Q: The target is a GyrI-like domain-containing protein from Actinomycetota, with this sequence: MSERIPDDVAAMLIERDETQVMFLRTTDDPAKIGGLWERLEALVGLRGRKFFGAFDASTREYRVCVQVREDDDPSALGLESGTLPGGRYLRARLRGEPPEVYERIGPTFAALVKAARPDETRPSIEFYRHRDEIDLLLPVAESPAASHLANG

The starting design is a 73-residue minibinder: MYDFDDDDLEKMLKRFKKFLKKFKKFYKKNKDELTPEEKEEFEELIEKGENGKISFGLFRAMYYLYMRVLRRR

Backbone model:
């Protein structure tokens, strides 16, 4: 079967605002990424937090991110500060229980890349909404008619 | 809600404990067919899992290693 988006996973063009995050980073090495998630989660706790994975294909950097709240002090936690870029994304929403749902992340991104022209200047994003719901966000090139951004 | 709540954490913990048992059994069964690096990965992840901390990252890492070895069979 091809890498097309599964029929039960709706793909949708969305616009997102920039997100302020604090993060840890590593090279794209599966053996290191799990441990990095564990470190971040231990520092900030899971409850009441929004977690994002961000992969930059040009640098091969992976960031484990949590959205900053007003009372956070990233430097006190040993975390870097940064942003996840806003703009247009192709979203595929995965529904499923861990750990099996994680298997679908890679193939779904591969299908999204075939369905849309990626914007290689921004990272792809994994937004962990709940234990059983993950938004996969592929940055996509702006529409030629995207005049609302010019009014910005 | 877009946040992890107590129900999410409870269900996650139950699934994690169940998978950890399966993961350890799989390691013992397949140990002789693993590279030295893979053995080290399994043993590190098992040690972390047995410390009782719940982590999506740990769960994800365990599952990817499990599936990588399983698909090779």
């Amino acid at each position: 079967m091809s890498e097309r988006i599964p029929d039960d996973v709706a793909a949708m063009l969305i616009e997102r605002d920039e997100t302020q995050v604090m993060f840890l980073r590593t090279t794209d090495d599966p053996a290191k990424i799990g441990g990095l998630w564990e470190r971040l989660e231990a520092l900030v706790g899971l409850r009441g937090r929004k977690f994002f994975g961000a992969f930059d294909a040009s640098t091969r950097e992976y960031r484990v991110c949590v959205q900053v709240r007003e009372d956070d002090d990233p430097s006190a936690l040993g975390l870097e500060s940064g942003t996840l870029p806003g703009g247009r994304y192709l979203r595929a929403r995965l529904r499923g229980e861990p750990p099996e749902v994680y298997e679908r992340i890679g193939p779904t991104f591969a299908a999204l890349v075939k369905a849309a022209r990626p914007d290689e200047t921004r990272p792809s994003i994994e937004f962990y909404r709940h234990r059983d719901e993950i938004d996969l966000l592929l940055p996509v090139a702006e529409s030629p008619a995207a005049s609302h951004l010019a009014n910005g | 809600m877009y946040d992890f709540d107590d129900d999410d954490l409870e269900k996650m913990l139950k699934r994690f404990k169940k998978f950890l048992k399966k993961f350890k059994k799989f390691y013992k069964k397949n140990k002789d067919e693993l590279t030295p690096e893979e053995k080290e990965e399994f043993e590190e992840l098992i040690e972390k899992g047995e410390n009782g901390k719940i982590s999506f990252g740990l769960f994800r890492a365990m599952y990817y290693l499990y599936m990588r070895v399983l698909r090779r069979r």

A: Every structure and binding outcome here is computed, not measured.

Q: Should I expect E41D+F56R in the binder to leave binding intact, or change it?

A: Change it, for the worse, and the predicted pose becomes uncertain. Binder Glu41 only grazes target Ala31, whereas Phe56 rests against target Leu46 and hydrogen-bonds through its backbone to the target's own Glu41. A charge may be unwelcome beside that leucine, though either mutation could be responsible.

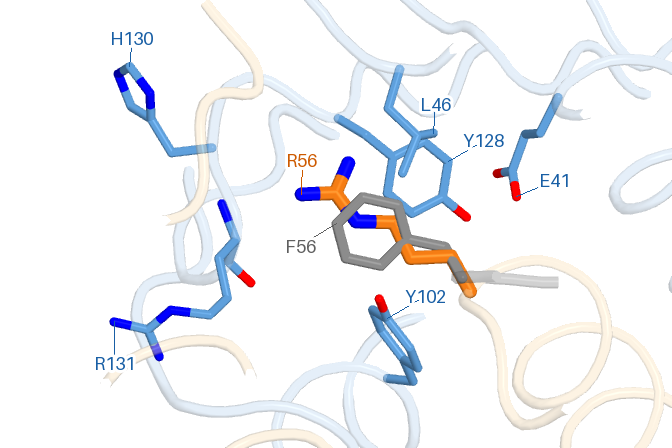
F56R near target Glu41, Leu46 and Tyr128, with the old side chain gray, the new one orange and target residues blue. Only one of the repeated predictions is pictured each time, with dashes for its possible hydrogen bonds; the text counts only contacts that most of the models share.

Q: True or false: S55Y is predicted to outperform the incumbent, still the starting design.

A: False, it is predicted to underperform, with no reliable placement. Ser55, in the loop before the binder's third helix, hydrogen-bonds to target Glu41. Tyrosine also has a hydroxyl, but probably holds it too far out to make that bond.

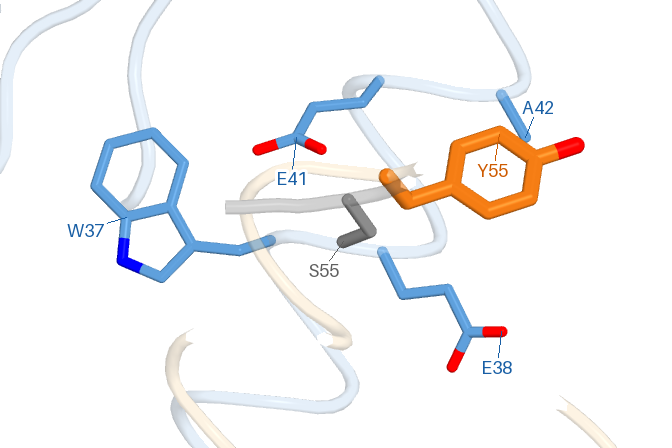
S55Y beside target Trp37, Glu38 and Glu41.

Q: Does G57A compromise predicted recognition of the target?

A: Yes, severely, and the modelled pose is no longer trustworthy. Gly57, early in the binder's third helix, makes a backbone hydrogen bond to target Glu41. Even a methyl group may disturb this close approach to the target's helix.

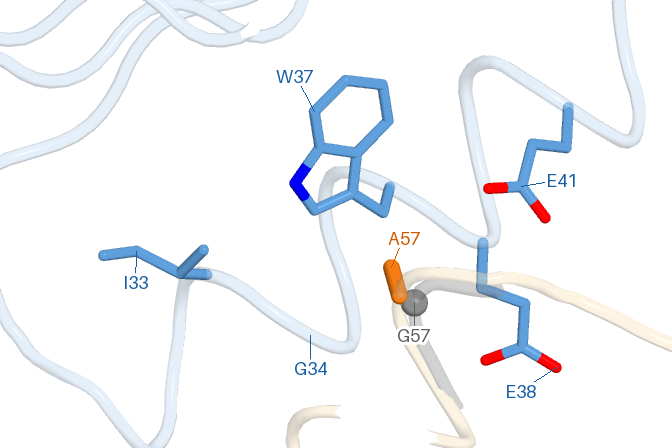
G57A laid onto the earlier design's pose, near target Gly34, Trp37 and Glu41.

Q: Relative to the incumbent, is M1R+F4E a tighter or a looser binder in the model?

A: Looser, by prediction, and without a dependable pose. In the binder's opening loop, Met1 just brushes target His130, while Phe4 nestles among target Leu46, Phe51, His130 and Arg131. Replacing that ring with a carboxylate plausibly costs hydrophobic contact, but the mutations are not separated.

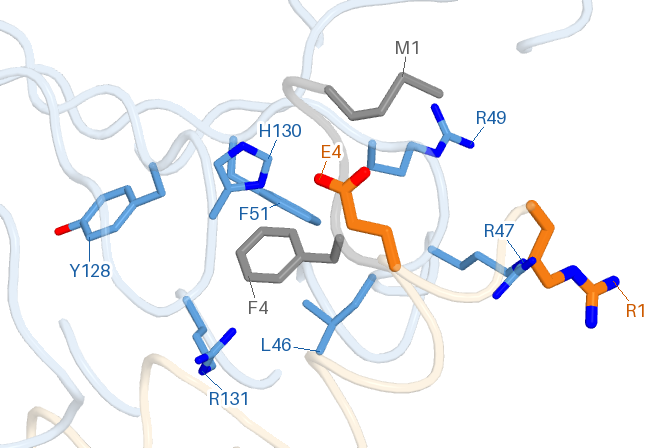
M1R+F4E laid onto the earlier design's pose, near target Leu46, Phe51 and His130.

Q: Assume R15Y is introduced. Is binding predicted to drop?

A: Yes, it is predicted to drop sharply, leaving the pose in doubt. From the binder's first helix, Arg15 lies against target Glu97, hydrogen-bonds to the Pro98 backbone and forms a salt bridge with Glu100. This acidic patch likely needs the positive charge that tyrosine lacks.

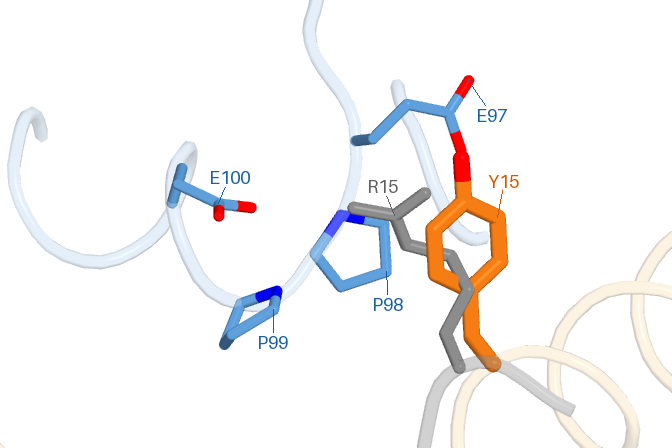
R15Y beside target Glu97, Pro98 and Glu100.

Q: Should I expect F56M+R60M to preserve binding, or change it?

A: Change it, for the better in the prediction, so this becomes the incumbent. In the third helix, binder position 56 trades target Leu46 for Trp37 and Tyr128, keeping its backbone bond to Glu41. Position 60 gives up a salt bridge to target Glu126 and a hydrogen bond to Tyr128, and now sits against Trp37, Tyr102 and Tyr128. Flexible, nonpolar methionines seem to suit this aromatic surface, though the credit belongs to the pair.

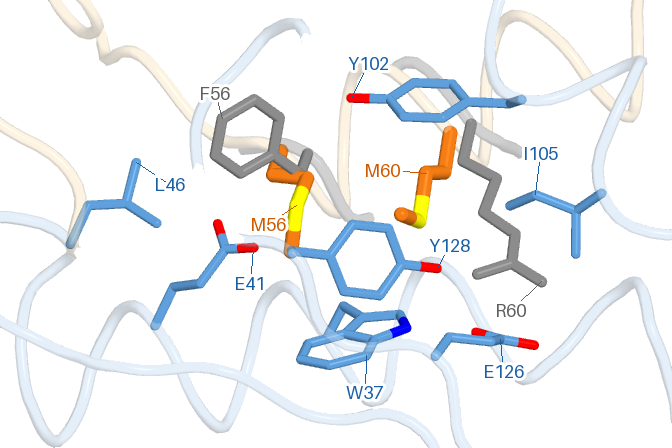
F56M+R60M among target Trp37, Tyr102, Glu126 and Tyr128.

Q: True or false: adding F4W would beat the incumbent in predicted binding.

A: True, it is predicted to do better, and it is kept. Like Phe4, binder Trp4 contacts target His130 and Arg131 and makes a backbone bond with Gly48. It shifts from target Phe51 toward Leu46 and adds a hydrogen bond to the Tyr128 backbone. The likely advantage is that indole offers both a broad ring and an NH donor.

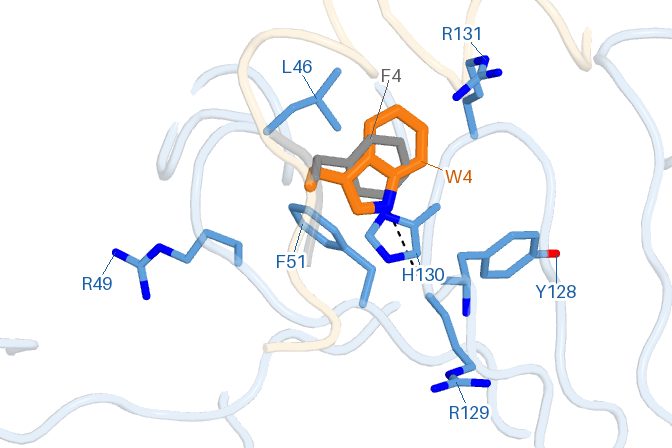
F4W among target Leu46, Phe51, Tyr128 and His130.

Q: Is Y63R expected to compromise recognition?

A: Yes, predicted recognition suffers badly, and no convincing pose emerges. Tyr63, on the binder's third helix, covers target Pro99, Glu100 and Glu103 and hydrogen-bonds to Glu103. Arginine would complement those acids in charge, so the result suggests that the ring's fit matters more.

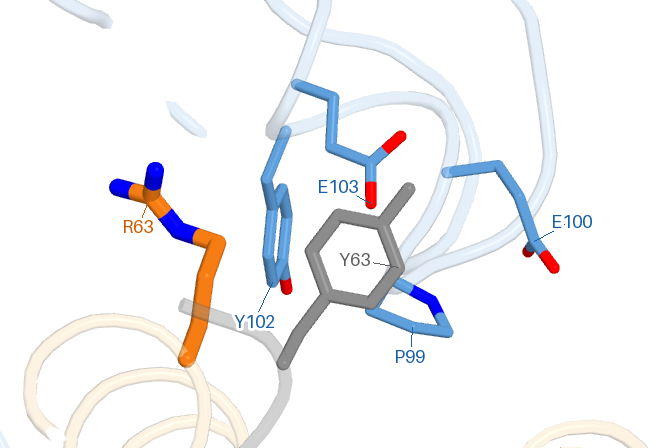
Y63R beside target Pro99, Glu100 and Glu103.

Q: Is A61Q modelled as tighter or looser than the incumbent?

A: Tighter, in the model, and it carries forward. Ala61 in the binder's third helix has no consistent partner in the incumbent. Gln61 reaches target Gly34 and Gly35 and hydrogen-bonds to Glu38. Glycines leave a helix surface open, which probably makes room for the longer polar side chain.

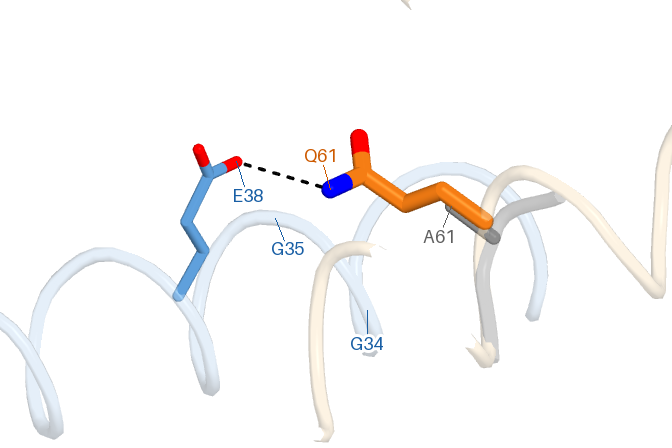
A61Q beside target Gly34, Gly35 and Glu38.

Q: Suppose Y2K+M12Y is introduced. Does predicted binding fall?

A: Yes, it is predicted to fall. Binder Tyr2 leans on target Arg129 and His130, which Lys2 hardly reaches. In the first helix, Tyr12 keeps the methionine's contacts with target Pro98 and Arg131 and adds a hydrogen bond to Tyr102. Elsewhere, binder Met60 loses target Trp37, and Asp3 its backbone bond to His130. These losses may outweigh the new bond, but neither mutation can be singled out.

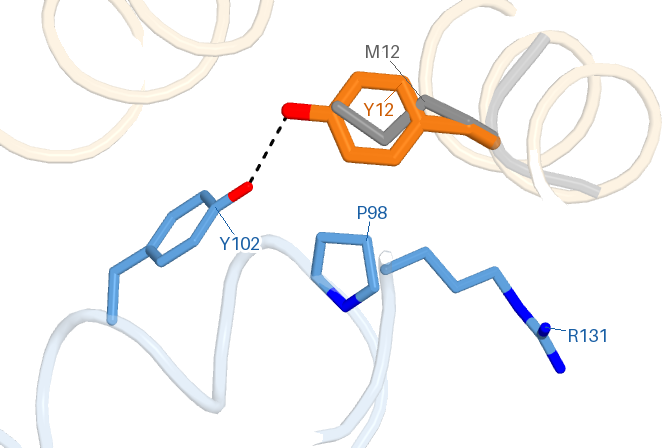
M12Y near target Pro98, Tyr102 and Arg131.

Q: Should I expect M1S+F59L to leave binding as it is?

A: No, it changes for the better by prediction, giving a new incumbent. Binder Met1 only skims target Lys50, while Ser1 makes a backbone hydrogen bond to His130. Leu59, in the third helix, keeps the phenylalanine's contacts with target Pro98 and Pro99, so a ring seems unnecessary there. Either mutation could supply the gain.

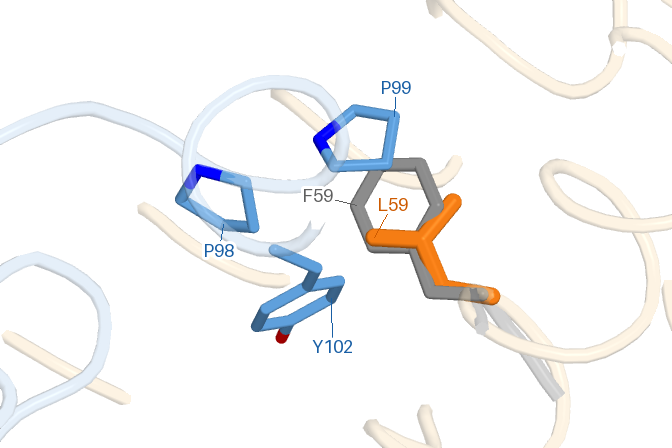
F59L beside target Pro98, Pro99 and Tyr102.

Q: True or false: D8Y+L58Q is predicted to outdo the incumbent.

A: False, it is predicted to fall far short, with an unreliable pose. Asp8, in the binder's first helix, hydrogen-bonds to target His130 and the Arg131 backbone, and pairs with Arg131's charge. Binder Leu58 has only glancing contact with target Gly34 and Glu38. Losing the aspartate's network is the likelier cause, though unproven.

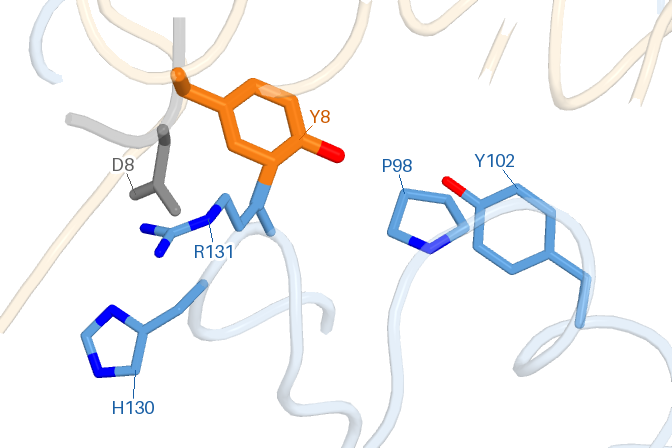
D8Y near target His130 and Arg131.

Q: Does D3H+L65W impair recognition in the prediction?

A: Yes, predicted recognition is greatly impaired, and the placement is uncertain. Asp3, in the binder's opening loop, touches target Gly48 and Arg49, while Leu65 in the third helix has no lasting target contact. A bulky tryptophan might disturb the binder's own fold, but the contacts do not explain the result.

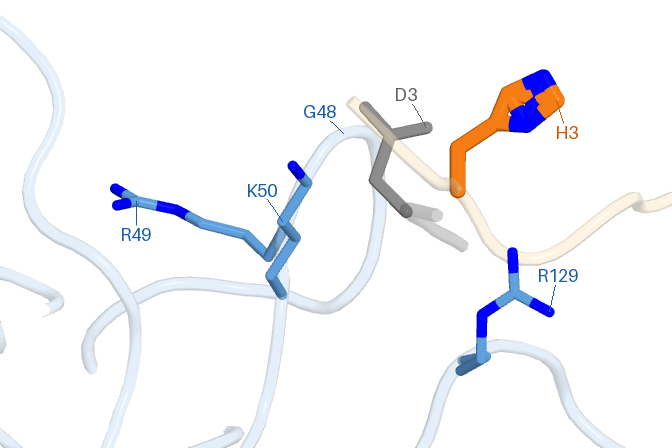
D3H near target Gly48, Arg49 and Lys50.

Q: Is D3H+P36D a tighter or a looser binder, as modelled?

A: Neither; predicted affinity is about level, and the incumbent stays. Binder His3 keeps the contacts with target Gly48 and Arg49 and adds a backbone bond to His130. Position 36, in the binder's second helix, stays off the interface. With histidine tolerated here, L65W becomes the main suspect in the previous design.

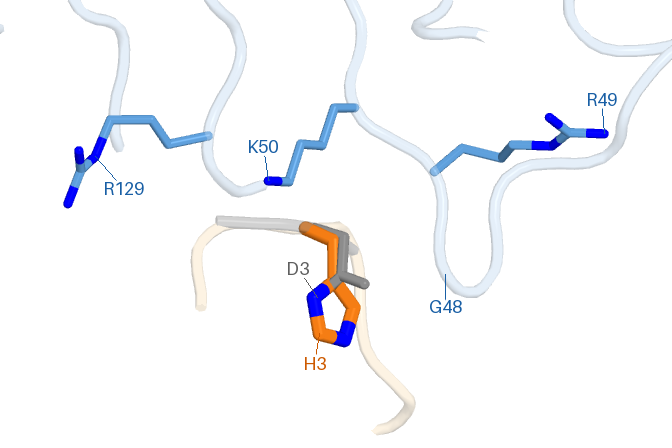
D3H beside target Gly48 and Arg49.

Q: Assume D3H+F16I+M67K is introduced. Is binding predicted to drop?

A: No, it is predicted to rise, and all three carry forward. Binder His3 touches target Gly48 and makes the backbone bond to His130, while position 16 engages the target neither before nor after. In the third helix, Met67 scarcely meets target Glu103, but Lys67 forms a salt bridge with it. Binder Lys53 also gains one with target Glu38. Since D3H only tied alongside P36D, the added charge pairing is a plausible explanation, though M67K is not isolated.

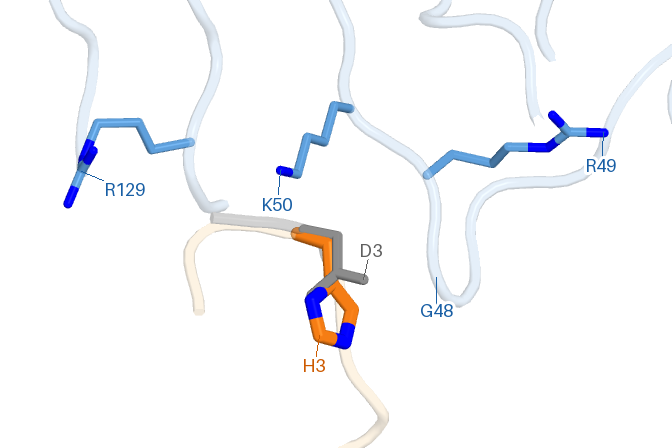
D3H with target Gly48, Arg49 and Arg129.

Q: Should I expect Y2E+K11E+G57W to leave binding intact, or alter it?

A: Alter it, much for the worse in the prediction. Binder Glu2 gains salt bridges to target Lys50 and Arg129, while position 11 swaps a like-charge neighbour, target Arg131, for another, Glu97. Trp57 contacts target Ile33, Gly34 and Trp37 and bonds to the Gly34 backbone, but the glycine's bond to Glu41 is gone. Binder Arg15 gains a salt bridge to target Glu97 while losing its bonds to Pro98 and Glu100. Given G57A, replacing the glycine is the leading suspect.

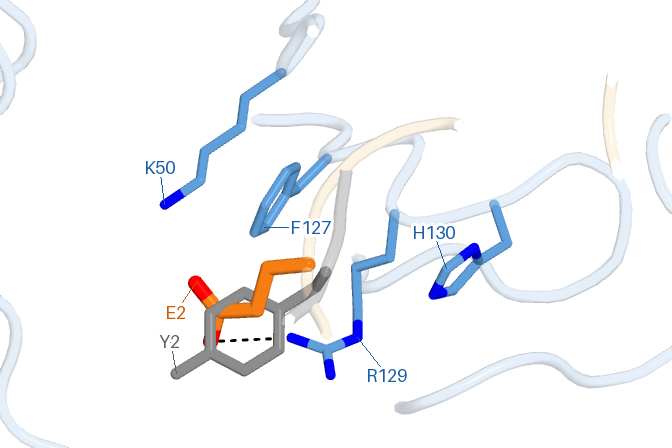
Y2E near target Lys50, Phe127 and Arg129.

Q: Which design is best overall?

A: The one carrying M1S+D3H+F4W+F16I+F56M+F59L+R60M+A61Q+M67K. It is predicted to bind far better than the start, with a confidently modelled interface.

Its sequence is: SYHWDDDDLEKMLKRIKKFLKKFKKFYKKNKDELTPEEKEEFEELIEKGENGKISMGLLMQMYYLYKRVLRRR

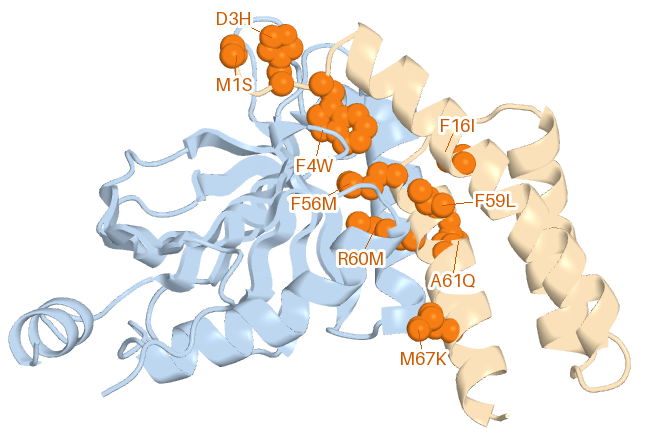
The final complex, with the target pale blue, the binder pale orange and side chains that differ from the start as orange spheres.

Q: What does this target want from a binder?

A: The predictions favor tryptophan at binder position 4, against target Leu46, Phe51 and His130, and flexible nonpolar side chains at 56 and 60, over target Trp37, Tyr102 and Tyr128. Binder Leu59 and Tyr63 cover the target's Pro98–Pro99 stretch, and Ser55 and Gly57 hold target Glu41.

Around that core, they favor binder Gln61 reaching target Glu38, and complementary charges: binder Asp8 with target Arg131, binder Arg15 with target Glu100, and binder Lys67 with target Glu103. The support is most direct at binder positions 4, 15, 55, 57, 61 and 63, each changed alone.

They argue against enlarging binder Ser55 or Gly57, removing Arg15's charge, or trading Tyr63's ring for arginine. More tentatively, they disfavor charges at 4 and 56 and bulky aromatics at 8 and 65. New hydrogen bonds or salt bridges need not improve predicted binding when established contacts are lost along the way.